Mutating an antibody Fv against ribosomal protein uL29

The target, large ribosomal subunit protein uL29 from Acidobacteriota: MKAEKMKDWTPEERAAKEREWRQALFTLRVQKATGQLENPIKLRDLRRDIARLKTLGAAEAKAARAARKD

The starting antibody: VH: EVQLVESGGGLVQPGGSLRLSCAASGFTFSDYSMNWVRQAPGKGLEWVSYIQDDGSYSYYADSVKGRFTISRDNAKNSLYLQMNSLRAEDTAVYYCARFDFTIINGILAIYFAYWGQGTLVTVSS VL: DIVMTQSPLSLPVTPGEPASISCRSSQSLSLLGGYNGVDWYLQKPGQSPQLLIYLASRRYSGVPDRFSGSGSGTDFTLKISRVEAEDVGVYYCMQTNSLPTFGQGTRLEIK

In silico complex, binder last:
Amino acid sequence: MKAEKMKDWTPEERAAKEREWRQALFTLRVQKATGQLENPIKLRDLRRDIARLKTLGAAEAKAARAARKD
Amino acid sequence: EVQLVESGGGLVQPGGSLRLSCAASGFTFSDYSMNWVRQAPGKGLEWVSYIQDDGSYSYYADSVKGRFTISRDNAKNSLYLQMNSLRAEDTAVYYCARFDFTIINGILAIYFAYWGQGTLVTVSS
Amino acid sequence: DIVMTQSPLSLPVTPGEPASISCRSSQSLSLLGGYNGVDWYLQKPGQSPQLLIYLASRRYSGVPDRFSGSGSGTDFTLKISRVEAEDVGVYYCMQTNSLPTFGQGTRLEIK
């Protein structure tokens, strides 16, 4: 799920997705370490999407603080 | 909606070069990793190359390593494939394709949900 | 590279009858949790490929229920419960446990 669709999620939904995606990242690392998986694309793409999710959450928190000052 | 349009195919002699383009629209191009997949006339599909969303990493099929270079320009919503030292076996329709993913119970699936219409490259003397 | 081998390569089917396409991998495609890194694609005549199945058995959005995938390890199957005229084309399996590789394709035809 890419950043465009992440904007449709509630903060609770984003938190749940981040936990799920971090579990998937751990699973990929185990699979790579055990030789089950040799696909570097999966690791690279997932790391990027986790970073996007965190960036979007930080930007929304900042905007919410700015809106309260008005 | 999502559209991918390849261009730049044509007839080229063995040893020649050609540059393919893929114009993307209907989505935030810089959020997606991109791929080239080819299909020789009357033959099956062959994955060719991948580039990460920010262009930092690229991977190639062994059949094209050292001859092909994938690149992207996120400001122009464009994907490229520079093909050098072309051979007869590179004759194919070339598709650009977008990776999407789904996670089920902590397992990541990746797949090609969106494809362009393809552009034909013919390498012949 | 992981080699994907499809059979049959040509599959004539009577409309309304089931069809079954096999795909074998040169090494296990098992992932944790009983999942397998296999996609199935259909390329209809004159069209680009379209995704049908991912993770060996999960239908992509909008894919009719008559398509199902199964298998594990090295053996995978795509089934069409009742073939329709619009199902004509070439079916490809693809693995994603390493850099992607496709099977050679199975041409489904109405006889």

The site is largely helical and rich in charge. The heavy chain (HC) meets the target's W21, I41, R44, D45, R48 and R52, among others, while the light chain (LC) reaches Q31 and the stretch from E38 to K42. Antibody residues carry HC or LC and are numbered sequentially along each chain; unprefixed residues are the target's.

All structures, and all verdicts on whether binding rises, falls or holds, are computed rather than measured. Each variant is compared with the parent sequence, the best design up to that point.

1. Do HC S30Y and S33A make this antibody a weaker binder? Prediction: yes, weaker. In the parent's CDR-H1, HC S30 hydrogen-bonds to R52 through its backbone and HC S33 to D45. The variant cannot be placed reliably. Alanine's lack of a hydroxyl or tyrosine's bulk could be responsible.

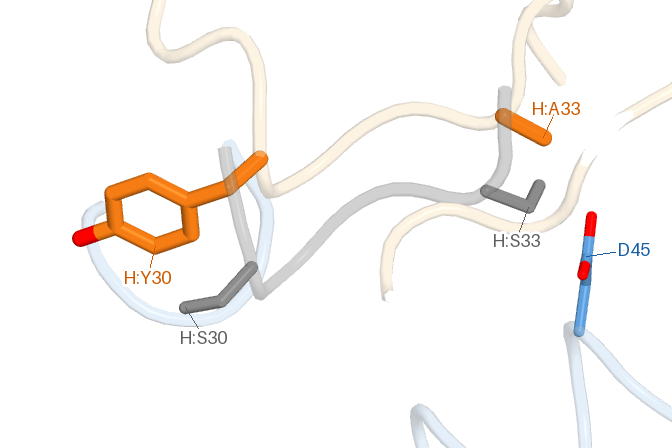
HC S30Y and S33A with target D45; in close-ups, old side chains are gray, new ones orange and target residues blue. Dashes in these pictures mark polar contacts in a single prediction; the text counts only contacts that most of the models share.

2. Is the LC L31I variant expected to be the better binder? Prediction: no, comparable. The CDR-L1 leucine rests against Q31, whereas isoleucine only grazes it, suggesting that this contact contributes little.

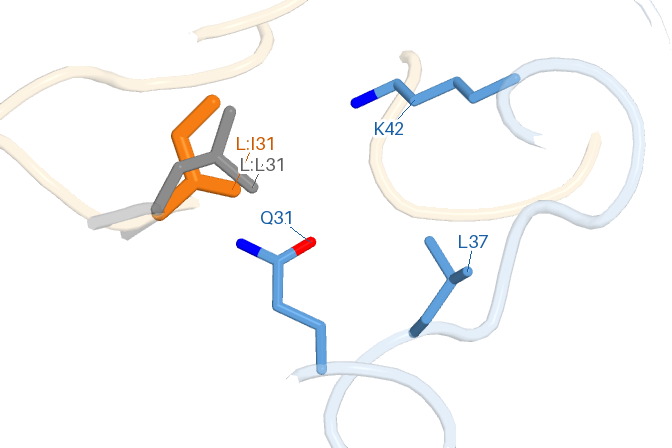
LC L31I with target Q31, L37 and K42.

3. Do HC D54N and Y57F make a better binder? Prediction: no, it is no different. Both CDR-H2 residues stay against their arginines, but HC N54 lacks the salt bridge to R48 and HC F57 the hydrogen bond to R44. HC Q52 trades packing against R44 for a bond to its backbone. The lost bonds appear dispensable or compensated.

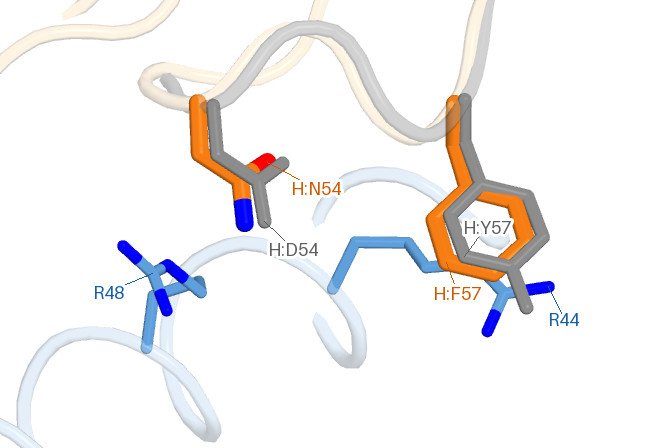
HC D54N and Y57F with target R44 and R48.

4. Does the variant with HC D53Y and LC N97L bind more tightly than the parent sequence? Prediction: no, binding is far weaker. HC D53 in CDR-H2 forms salt bridges with R48 and R52, and LC N97 in CDR-L3 pairs backbone to backbone with E38 and N39. Tyrosine removes the charge, but without a dependable model of the complex, neither mutation can be blamed individually.

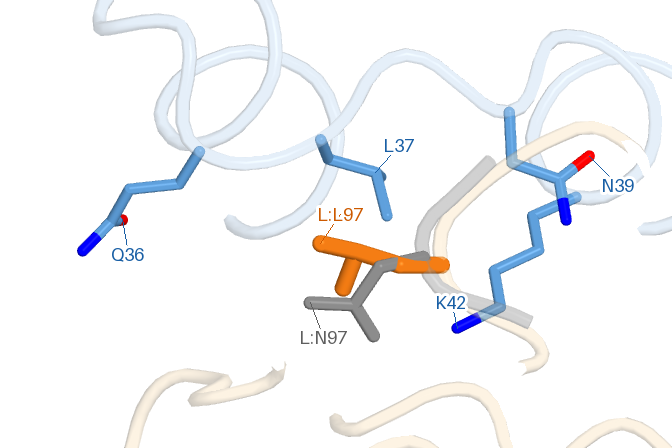
LC N97L, with the variant laid onto the earlier design's pose, and target Q36, L37, N39 and K42.

5. Can you tell me if HC F27Y, D31Y and I110V with LC L99I compromise binding? Prediction: yes, severely. In the parent, HC F27 makes no lasting contact, HC D31 pairs with R52, and HC I110 and LC L99 both lie against I41. Reshaping that hydrophobic cluster may be costly, though the variant's position is too uncertain to tell.

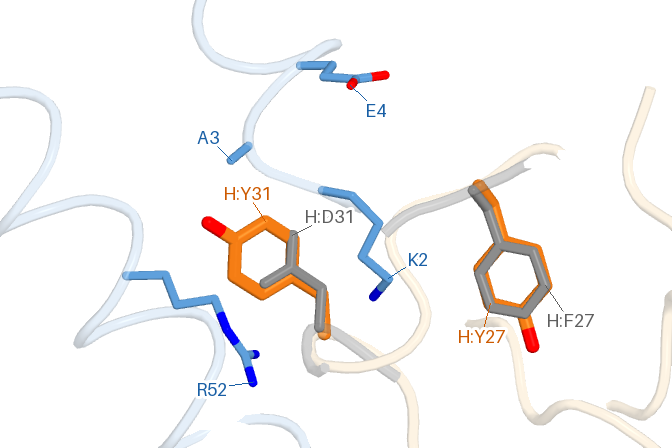
HC D31Y and F27Y with target K2, A3, E4 and R52.

6. Do HC Y57R and LC P100Y weaken binding? Prediction: yes, it is weaker. HC Y57 lies against R44 and hydrogen-bonds to it, while LC P100 brushes I41. No trustworthy arrangement emerges for the variant. Arginine could repel R44, and replacing proline could reshape CDR-L3.

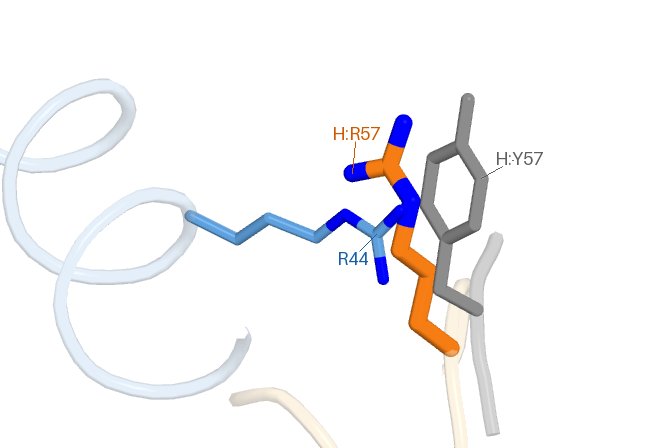
HC Y57R with target R44.

7. Is the variant with HC Q52R, F99M and I110S plus LC N97L expected to be the better binder? Prediction: no, comparable. HC R52 gains salt bridges to D45 and D49 but sits near the target's like-charged R52. HC M99 and HC S110 give up packing against I41, and the bonds from HC D31 to R52 and HC S33 to D45 disappear. LC L97 keeps the backbone pairing and adds contact with Q36. Gains and losses plausibly cancel.

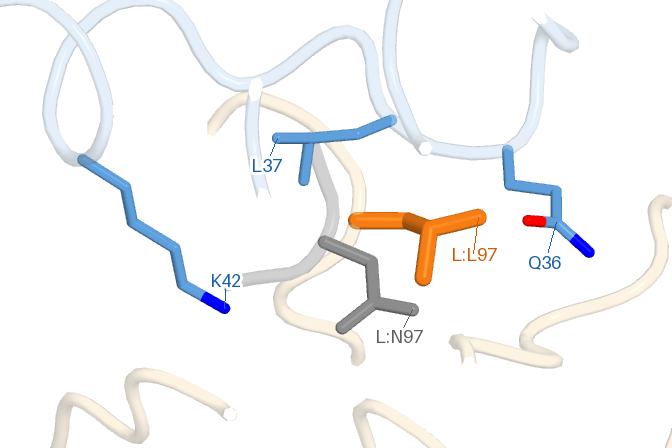
LC N97L with target Q36, L37 and K42.

8. Do HC Q52Y and D53Y make a better binder? Prediction: no, much the same. HC Y52 lies against D45 and R48 instead of R44 and R48. HC Y53 loses both salt bridges and only skims the target, while HC Y57 shifts its hydrogen bonding from R44 to D45. Each mutation of variant 4 has now been tolerated in other company, so that loss seems to depend on context.

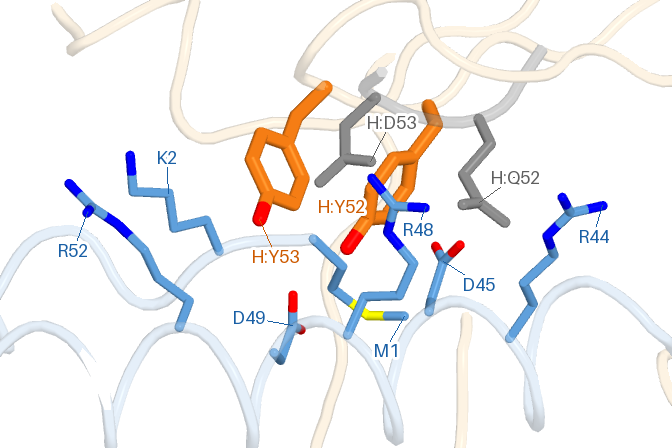
HC D53Y and Q52Y with target M1, K2, R44, D45, R48, D49 and R52.

9. Does the variant with HC S33N and I110Y plus LC N97Y and S98Y bind more tightly? Prediction: no, more weakly. The parent residues meet D45 and the E38 to K42 stretch at close range. Every replacement is larger, so crowding is plausible, but the variant has no reliable placement to confirm it.

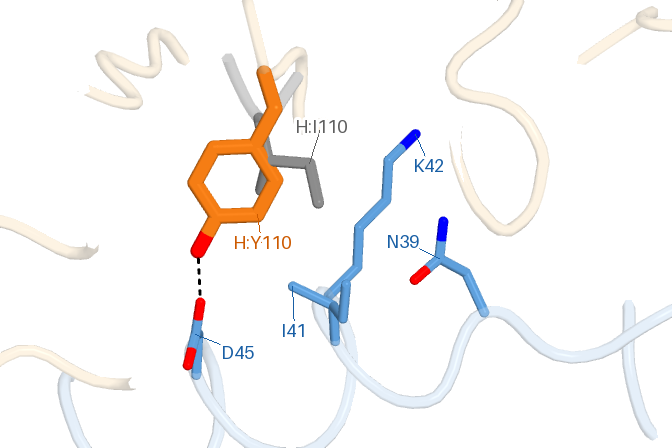
HC I110Y with target N39, I41, K42 and D45.

10. Can you tell me if HC Y59H and L108G with LC L99Y and P100S compromise binding? Prediction: yes, greatly. HC Y59 and LC L99 cover P40 and I41 in the parent, LC P100 brushes I41, and HC L108 leans on K42. The new complex is unresolved; disturbing so much nonpolar packing is a likely cause.

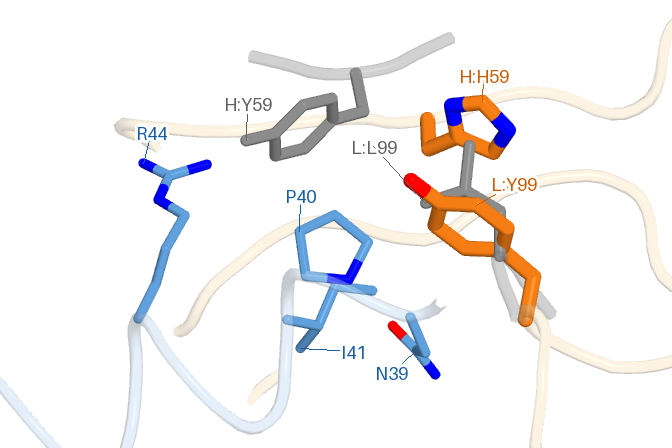
LC L99Y and HC Y59H with target N39, P40, I41 and R44.

11. Do HC D53W, Y57W and G106Q with LC L32N make a weaker binder? Prediction: no, binding is unchanged. HC W53 replaces the salt bridges with packing against R48 and R52 and a hydrogen bond to D49. HC W57 stays against R44 without its hydrogen bond. HC Q106 bonds to T27, which glycine only grazed, and LC N32 swaps packing for a bond to Q31. Aromatic rings suit arginine's flat face, which may offset the lost charge.

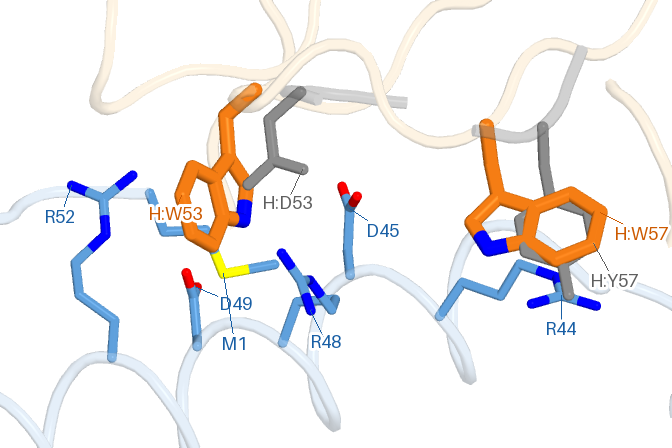
HC D53W and Y57W with target M1, R44, D45, R48, D49 and R52.

12. Is the HC D31Y variant expected to be the better binder? Prediction: no, comparable. Tyrosine loses the salt bridge to R52 but spreads across A3, E4 and R52, apparently an even trade. This mutation alone therefore does not explain variant 5.

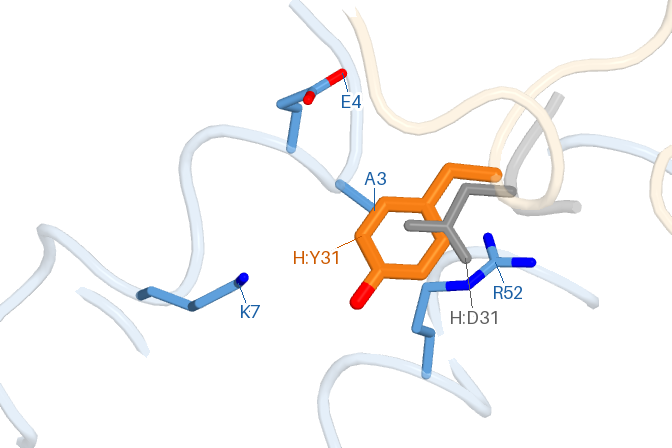
HC D31Y with target A3, E4, K7 and R52.

13. Do HC G106Y and LC N97R make a better binder? Prediction: yes, they do. In CDR-H3, tyrosine lies against E20 and Q23, where glycine offered only faint contact with the helix. LC R97 keeps the backbone pairing, rests against Q36 and hydrogen-bonds to the backbone of G35. HC Y57 loses its bond to R44. Either extension of the interface could explain the gain, and both enter the parent sequence.

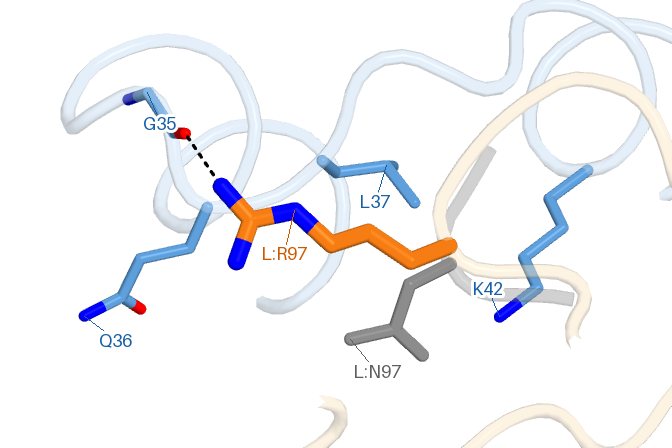
LC N97R with target G35, Q36, L37 and K42.

14. Does the HC Y32E variant bind more tightly than this new parent? Prediction: yes, more tightly. The CDR-H1 tyrosine lies against K2, whereas glutamate makes no persistent contact, and LC T96 loses a backbone bond to K42. These contacts do not explain the gain, although attraction to the nearby lysine might contribute. HC Y32E is carried forward.

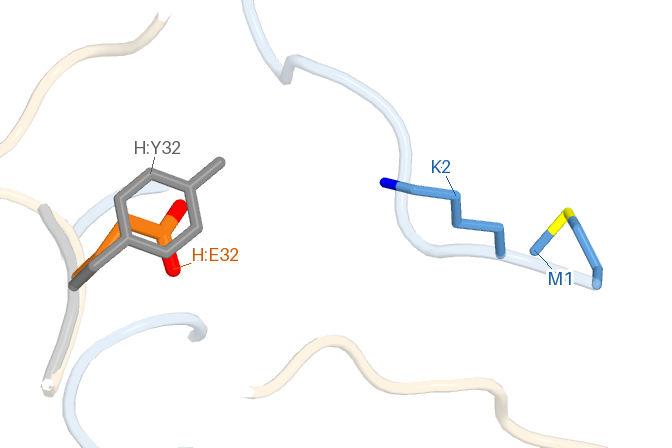
HC Y32E with target M1 and K2.

15. Can you tell me if HC Y57F compromises binding? Prediction: no, binding is intact. Both rings rest against R44, and the hydroxyl already has no partner in this parent, so the ring appears sufficient. HC Y59 loses contact with I41. The parent sequence is retained.

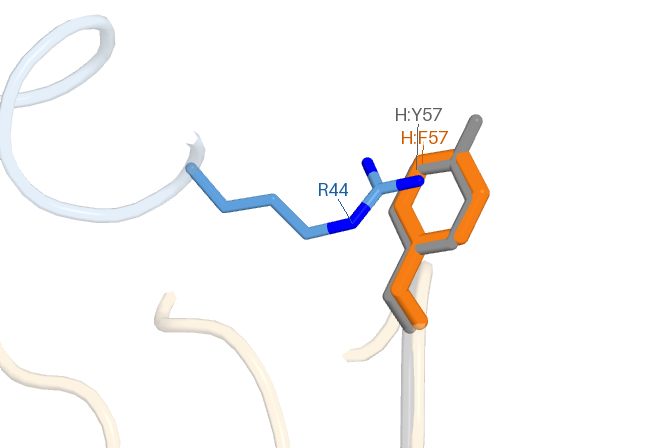
HC Y57F with target R44.

16. Does HC D53Q make a weaker binder? Prediction: yes, weaker. Glutamine stays against R48 but loses the salt bridges to R48 and R52, which isolates their likely value. The aromatic replacements in variants 8 and 11 may have been cushioned by their rings or by accompanying mutations.

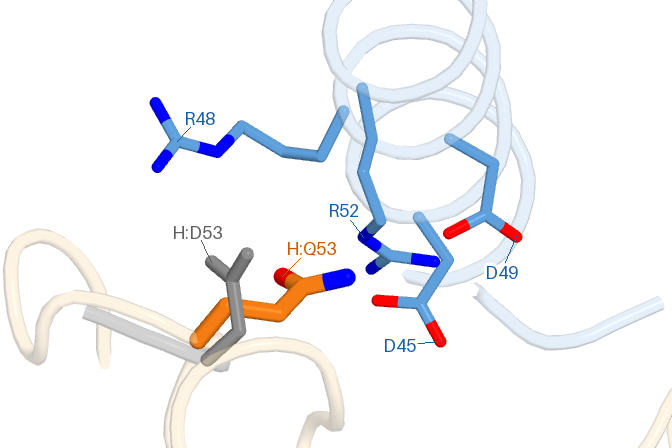
HC D53Q with target D45, R48, D49 and R52.

17. Is the variant with HC Y57F and F101M plus LC G37S and T96D expected to be the better binder? Prediction: yes, better. Flexible HC M101 in CDR-H3 reaches M1 and D49 as well as W21, the phenylalanine's only partner in this parent. LC D96 in CDR-L3 turns a hydrogen bond with K42 into a salt bridge and keeps its backbone bond to N39. LC S37 newly grazes K42, and HC F57 remains against R44. Since HC Y57F alone is neutral, the gain probably lies among the other mutations. All four are carried forward.

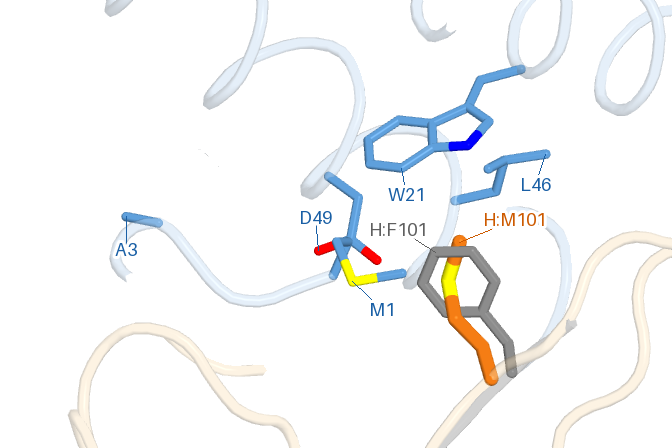
HC F101M with target M1, A3, W21, L46 and D49.

18. Do HC E32G, R98M and Y106S with LC R97K make a better binder? Prediction: no, it is no different. HC G32 loses the salt bridge that glutamate makes with K2 in this parent, and HC M98 loses a faint contact with the same lysine. HC S106 leaves E20, keeps Q23 and bonds to T27 through its backbone. LC K97 retains the backbone pairing but loses the bonds to G35 and Q36. The contacts do not readily explain why these losses are tolerated.

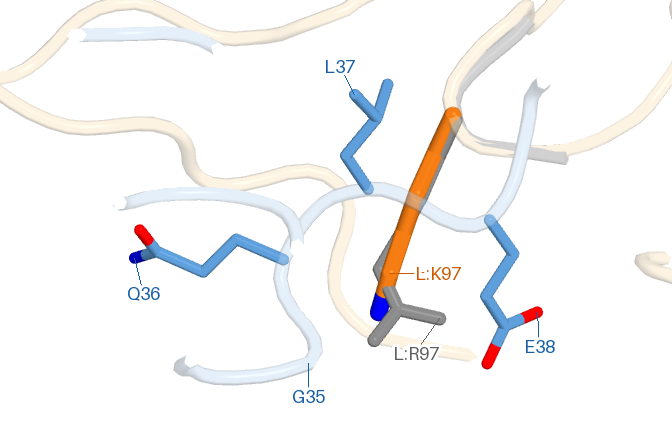
LC R97K with target G35, Q36, L37 and E38.

The best design is variant 17, carrying HC Y32E, Y57F, F101M and G106Y with LC G37S, T96D and N97R. It is predicted to bind far better than the starting antibody, with moderate confidence in its modelled interface.

Its sequence: VH: EVQLVESGGGLVQPGGSLRLSCAASGFTFSDESMNWVRQAPGKGLEWVSYIQDDGSFSYYADSVKGRFTISRDNAKNSLYLQMNSLRAEDTAVYYCARFDMTIINYILAIYFAYWGQGTLVTVSS VL: DIVMTQSPLSLPVTPGEPASISCRSSQSLSLLGGYNSVDWYLQKPGQSPQLLIYLASRRYSGVPDRFSGSGSGTDFTLKISRVEAEDVGVYYCMQDRSLPTFGQGTRLEIK

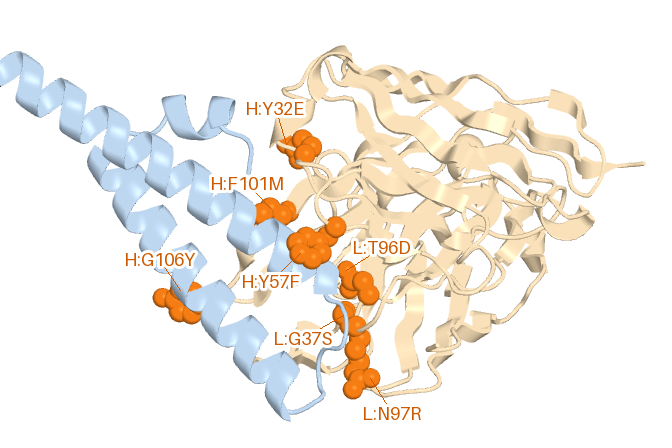
The whole final complex, with the target pale blue, the antibody pale orange and side chains that differ from the start as orange spheres.

The predictions favor a nonpolar core surrounded by complementary charges. HC Y50, Y59, F99 and I110 and LC L99 enclose I41, while HC M101 and I103 cover W21. The target's basic residues suit acidic partners: HC D53 for R48 and R52 has the clearest support, with LC D96 for K42 and HC E32 for K2 less firmly established. R44 accepts an aromatic ring at HC 57, with or without a hydroxyl, and D45 takes hydrogen bonds from HC S33 and Y50. CDR-L3 holds E38 and N39 through its backbone, leaving the side chain at LC 97 free to reach Q36. Tyrosine at HC 106 with arginine at LC 97 extends the interface, though neither appears indispensable.

The predictions argue against glutamine at HC 53. More tentatively, since these mutations come only in combinations, they discourage arginine at HC 57, replacing HC S33 or LC P100, and remodelling several residues around P40 and I41 at once.